Interviewer: A phenylalanine on an exposed strand marks this site on type III pantothenate kinase.

The target sequence is: MKKLIIDIGNTFSKIAIYDGNSLLDLIKIEDIQIKDIASFVKDKDIKAAIISSVVFHPGNINNYLKEKYIYIELTDKTPLPIQNLYATPNSLGKDRLAAAVGAYSLFPKEHVLVIDAGTCIKYDFKNDRNEYFGGAISPGLEMRLKSLNDYTDKLPLCKLKQTNKLIGTTTEESILSGVINGAIAEITGIIEQYKEKFNPLKIILSGGDAIYFDNRLKNSIFAVSNIVLLGLNEILDYNVK

The starting minibinder, 67 residues long, is: MTPREQLEKYGSVTVPISEMTQEEFLALLDELLRIADDLNYVIYVLLEKDEDGNEVLSGVLNKEPLR

Folding the sequences together gives this model.
Amino acid sequence: MKKLIIDIGNTFSKIAIYDGNSLLDLIKIEDIQIKDIASFVKDKDIKAAIISSVVFHPGNINNYLKEKYIYIELTDKTPLPIQNLYATPNSLGKDRLAAAVGAYSLFPKEHVLVIDAGTCIKYDFKNDRNEYFGGAISPGLEMRLKSLNDYTDKLPLCKLKQTNKLIGTTTEESILSGVINGAIAEITGIIEQYKEKFNPLKIILSGGDAIYFDNRLKNSIFAVSNIVLLGLNEILDYNVK
Amino acid sequence: MTPREQLEKYGSVTVPISEMTQEEFLALLDELLRIADDLNYVIYVLLEKDEDGNEVLSGVLNKEPLR
């Protein structure tokens, strides 16, 4: 059964087609419209669709999907294969909830920390009883770069790029070192705190900025390009079986 | 060559997964993480596509062992 997965995020939206657990196709779009969906799924045999949005999305995308498919909109009331114990579930970002379900799909009944490095760096923890309590949100790498420019008179807006320098010898090198090495130190320290409480711990790294952390962490990592999409696929399967 | 033999010899492994059931995929994932732990290394496991567009599961050991 082919499935349509739509994740409307802060910076980009993603539209994906899954067959079972296999990702067949994926596009990223800044301003998703019905025409983009229609073009992407043309001549595909889609049976079911799920949408998740952390922002208001344009038009009647919900109605379009509802008219064509077995359709789920992810909400705080959607049945899940995990227990959502976030204290304020209606304020929980749907991408975070989907990431926790993605962790479940990869490591059921294990302690899992998901680190999703995108616009924000998001930490989400699922325990070995498949209970989700939440995690943490910190600024993403580009947000850190932008904040140094926005809140100072003289610091330039640097483009995000790899650095191997601890000691920056120029303003740009200093900014990149502090932003990238600082985020690595944060992630490393948070992982160690989780490992002290939850052992063994599985670690999933996802998001567009994950490349800045691979080979920089002292823990075995399962890298998933799109943990949110994986989670949405699992939620759709759980609700249309 | 087994995933353990590849990791021991090359520090890396690539396994085609296009024809795997979900159960087989989860077993493979757990196997790679356990092999790395047995070898006293961290491993970066990645779901990606090869040159032909087929899904593969790749693993690369960190250059330095955990000790």

How do they meet?

Designer: That phenylalanine is target F222. The binder's second strand pairs with the target backbone around it, while its second helix lies against target L106 and F107. Each variant is built on the running best and compared with it. Every structure here, and every gain, loss or tie, is a computational estimate rather than a measurement.

Interviewer: Binder loop residue V42 touches target K218 and N219. Should I prioritize V42A when choosing which binders to make?

Designer: Yes, predicted binding rises sharply, making this the running best. Alanine keeps the N219 contact, and binder N62 gains a hydrogen bond to target L217's backbone. Removing valine's branch near the backbone may let the loop settle.

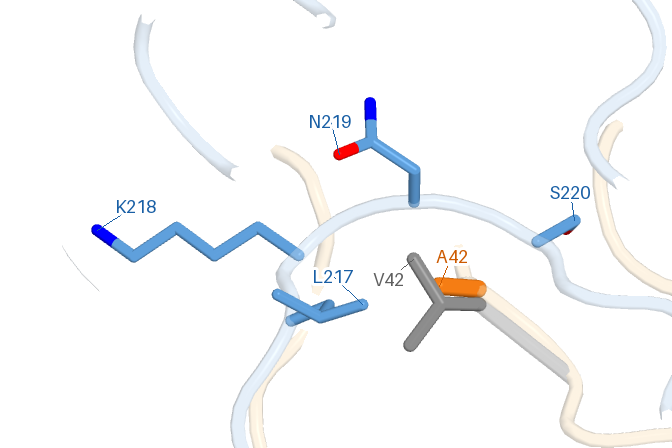
V42A near target K218 and N219, with the old side chain gray, the new one orange and target residues blue. These views use one predicted model apiece and draw its polar contacts as dashes; some don't hold up in repeat predictions, and the text doesn't count them.

Interviewer: On the binder helix, L29 touches target F107 and F222, and D30 sits near the similarly charged target E110. Assess whether L29V with D30E damages binding.

Designer: It doesn't; predicted binding is stable, and the running best stands. V29 loses F222, while E30 forms a salt bridge with target K202 but remains near E110. Gains and losses may cancel.

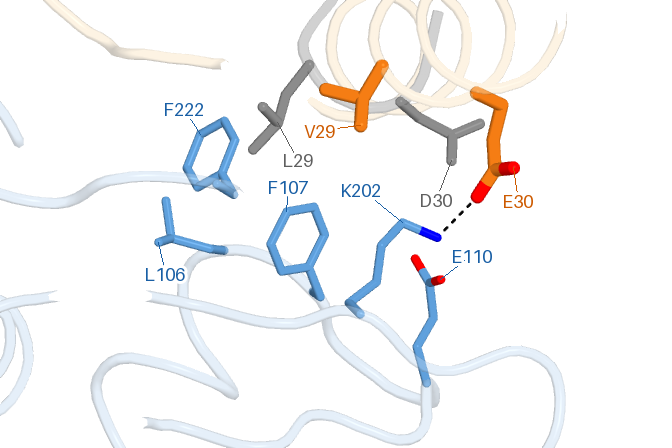
L29V and D30E with target F107, E110, K202 and F222.

Interviewer: Binder strand residue I43 hydrogen-bonds through its backbone to target S220 and I221. Is I43S likely to strengthen binding?

Designer: No, it is predicted to weaken it. Serine keeps those bonds and adds its own to S220, so the contacts don't explain the loss. Isoleucine, which stays, may support the strand's shape better.

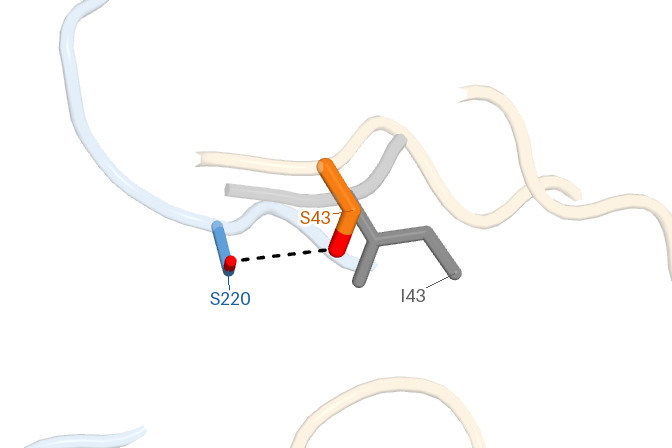
I43S beside target S220.

Interviewer: Binder Y44 rests against target D214, I221 and A223. Should I prioritize Y44D?

Designer: No, set it aside; predicted binding falls. Aspartate keeps I221 and bonds to target N215's backbone, but loses A223 and brings negative charge near D214. It may be too short to replace the ring's packing.

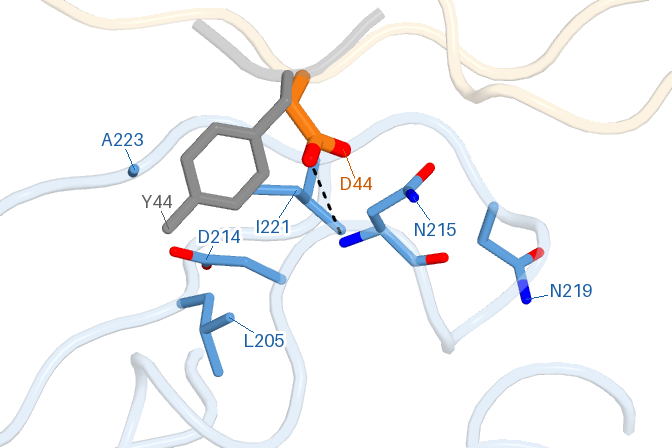
Y44D with target D214, N215, I221 and A223.

Interviewer: Binder helix residue Q22 touches and hydrogen-bonds to target N21. Does Q22D damage binding?

Designer: It does; predicted binding suffers badly, so glutamine stays. The variant cannot be placed reliably on the target, and any blame on the shorter side chain or its charge is a guess.

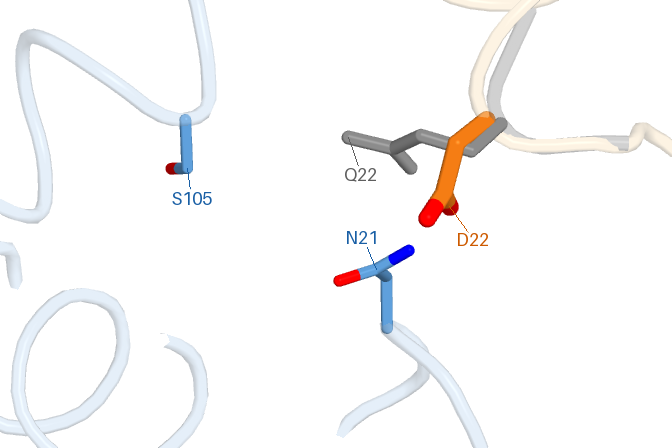
Q22D laid onto the earlier design's pose, near target N21 and S105.

Interviewer: Back in the binder loop, A42 touches target N219. Is A42N likely to strengthen binding?

Designer: No, it is predicted to be neutral, and alanine stays. Asparagine touches target N219 and S220 and hydrogen-bonds to the backbone of K218 and S220, for no net gain. Like alanine, it lacks valine's early branch, which may matter more than extra bonds.

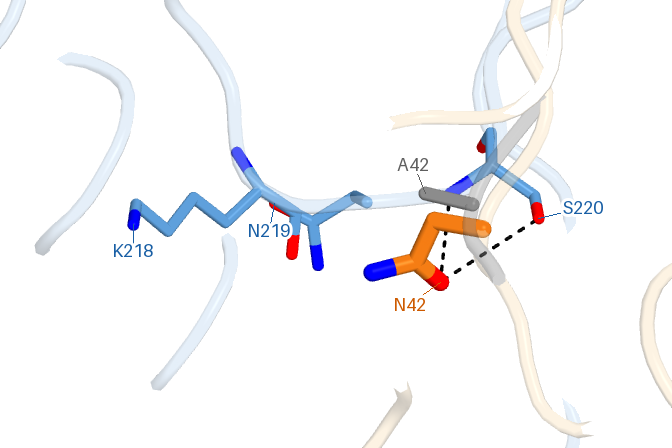
A42N with target K218, N219 and S220.

Interviewer: On the binder helix, L26 touches target L106. Should I prioritize L26R?

Designer: Yes, predicted binding rises, and this becomes the running best. Arginine hydrogen-bonds to target S105's backbone and lies against target P108. Its long, polar-tipped side chain probably suits the carbonyls exposed where the target helix ends.

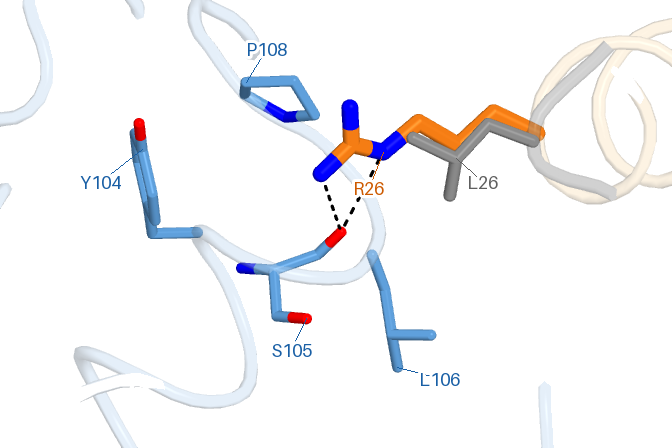
L26R with target S105, L106 and P108.

Interviewer: Binder L29 touches target F107 and F222. Binder V45 also touches F222, and pairs with the backbone of target I221 and A223. Assess whether L29V with V45L damages binding.

Designer: It doesn't; modelled binding improves, and both substitutions join the running best. Both positions keep their contacts, and binder R26 gains a bond to target L106's backbone, though binder Q22 loses its hydrogen bonds to the target. A larger residue at 45 with a smaller one at 29 may fit better around F222, but neither substitution appears alone, so the credit belongs to the pair.

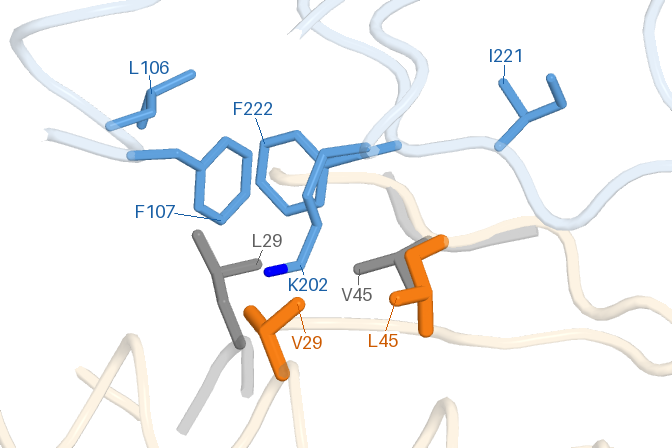
V45L and L29V with target F107, I221 and F222.

Interviewer: Binder strand residue L46 lies against target A223. Is L46Y likely to strengthen binding?

Designer: Yes, predicted binding improves, giving a new running best. Tyrosine only grazes A223, so its own contacts don't explain the gain. Elsewhere, binder K49 gains a hydrogen bond to target S22, and binder K63's backbone gains one to target N215, so the effect may be indirect.

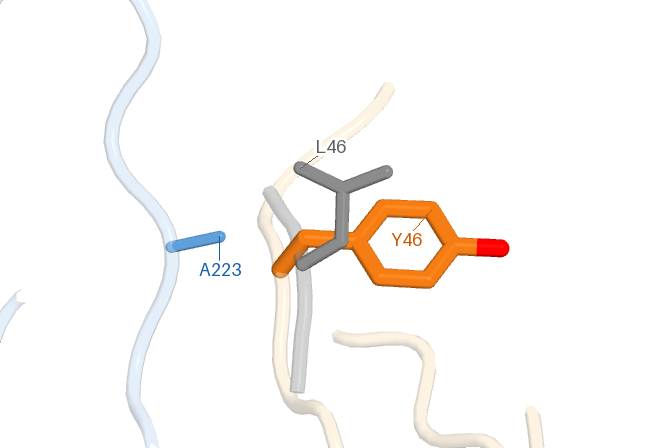
L46Y beside target A223.

Interviewer: Binder loop residue N62 touches target N215 and hydrogen-bonds to target L217's backbone. Should I prioritize N62S?

Designer: There's no particular reason to; predicted binding is about the same, and asparagine stays. Serine makes no lasting contact with the target, but binder Y44 picks up both of those interactions, which may compensate.

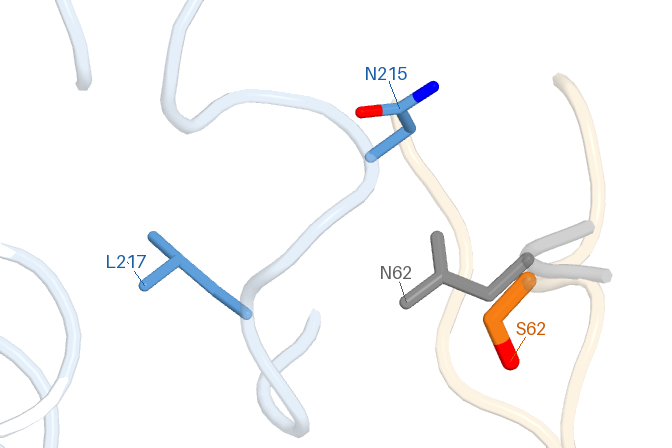
N62S with target N215 and L217.

Interviewer: Binder I43 still has its backbone bonded to target S220 and I221. Assess whether I43Y damages binding.

Designer: It does; predicted binding drops steeply, and the substitution is left behind. The backbone bonds survive and the ring rests on S220, but binder K49 and K63 lose their hydrogen bonds to the target. Since serine and tyrosine both fare worse, this position may need isoleucine's branched, nonpolar shape to seat the strand.

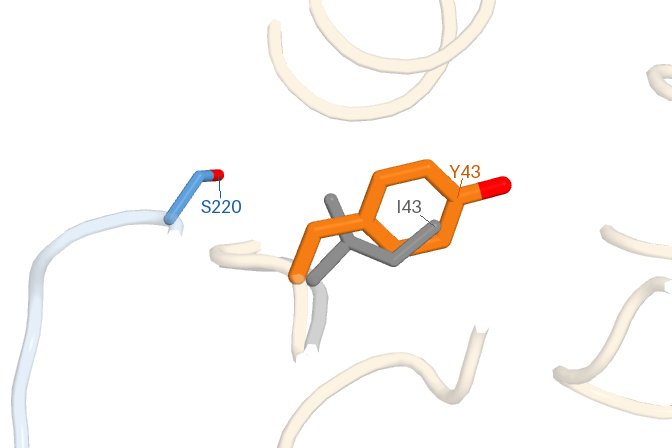
I43Y beside target S220.

Interviewer: Binder loop residue Y41 just brushes target S220, and L57, on the binder's third strand, touches target F222. Is Y41L with L57H likely to strengthen binding?

Designer: No, it is expected to weaken it greatly, so the running best stands. No dependable arrangement of the complex emerges, leaving no contacts to read. A polar histidine may suit F222 poorly, or losing Y41 may disturb the binder's fold; the two effects can't be separated.

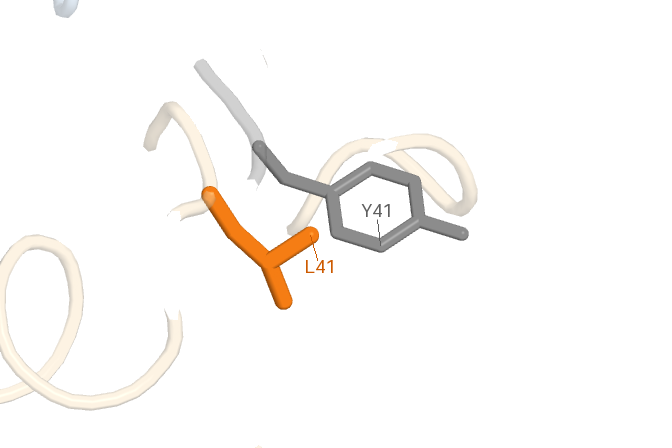
Y41L, with no target residue close enough to be drawn.

Interviewer: Binder Y44 again lies against target D214, I221 and A223. Should I prioritize Y44E?

Designer: Not particularly; computed binding is essentially unchanged, and tyrosine stays. Glutamate also puts negative charge near D214, yet touches both I221 and A223. That suggests aspartate's trouble has more to do with reach than charge, although the surrounding binder differs between the two variants.

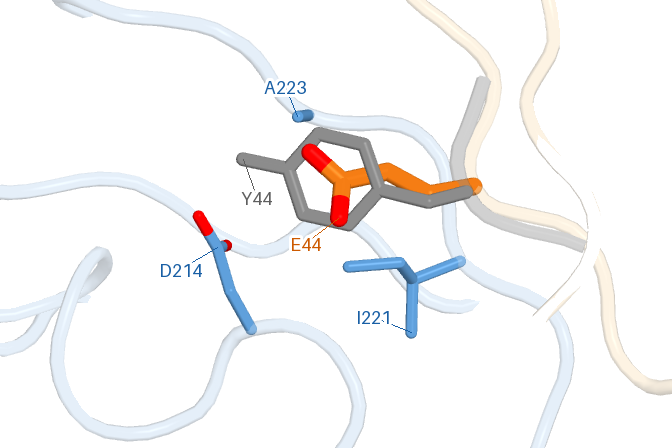
Y44E with target D214, I221 and A223.

Interviewer: Binder helix residue L33 rests against target K202. Does L33D damage binding?

Designer: It doesn't; predicted binding holds steady, and leucine is kept. Aspartate only skims target K202 and S220, forming no salt bridge despite the lysine's opposite charge. Binder V29 regains contact with target F222, perhaps offsetting the lost packing.

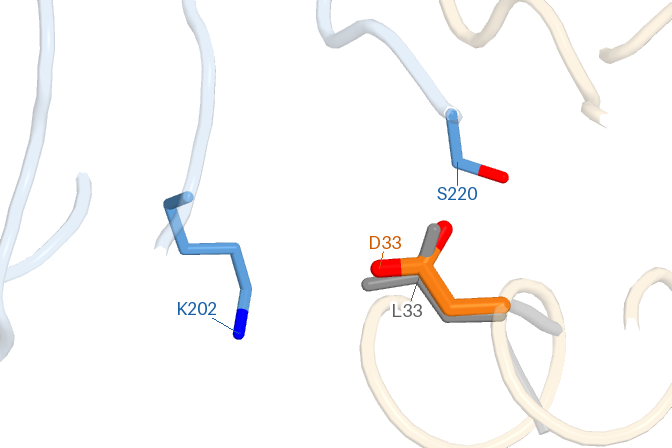
L33D with target K202 and S220.

Interviewer: Binder loop residue K63 touches target N215 and bonds to it through its own backbone. Is K63P likely to strengthen binding?

Designer: No, the prediction is neutral, and the running best stands. Proline has no persistent contact with the target, which suggests this link to N215 contributes little.

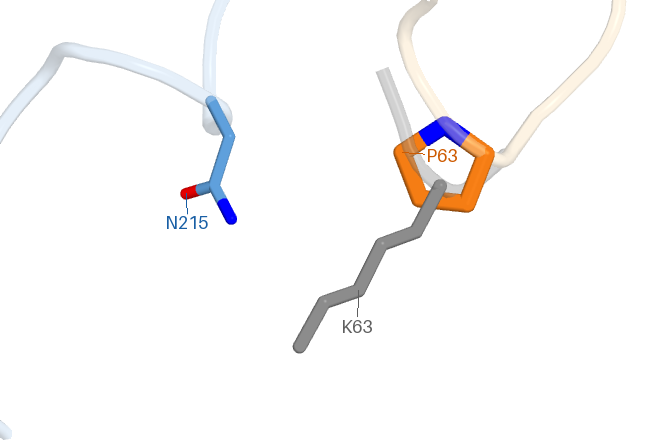
K63P near target N215.

Interviewer: With binder K63 back against target N215, should I prioritize K63E?

Designer: Nothing argues for it; predicted binding hardly moves, so lysine stays. Glutamate keeps the contact and the backbone bond, and adds a side-chain hydrogen bond to N215. Such a bond may gain little over bonding to water.

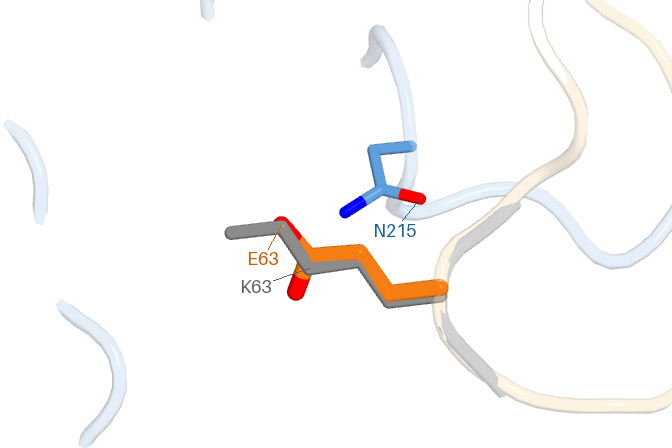
K63E near target N215.

Interviewer: Which design ranks highest overall?

Designer: The one carrying V42A, L26R, L29V, V45L and L46Y. It is predicted to bind far better than the start, with a confidently modelled interface.

Its sequence is: MTPREQLEKYGSVTVPISEMTQEEFRALVDELLRIADDLNYAIYLYLEKDEDGNEVLSGVLNKEPLR

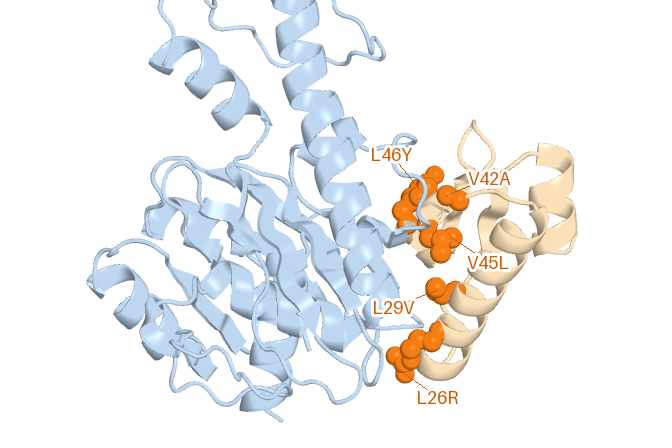
The whole final complex, with the target pale blue, the binder pale orange and the side chains that differ from the start as orange spheres.

Interviewer: What does this target want from a binder?

Designer: The predictions favor a strand that pairs with target I221 and A223 through binder positions 43 and 45, with nonpolar side chains around target F222, here binder F25, L45, L47 and L57. They favor leucine at 45 together with valine at 29, which touches target F107, and arginine at 26 beside target F107 and P108. On the binder they also prefer alanine or asparagine over valine at 42, isoleucine at 43, tyrosine at 46, and a side chain at 44 long enough to reach target I221 and A223.

Binder positions 33, 62 and 63 tolerate the substitutions tried, and extra hydrogen bonds alone don't reliably help. The predictions argue against aspartate at 22 or 44, serine or tyrosine at 43, and Y41L combined with L57H.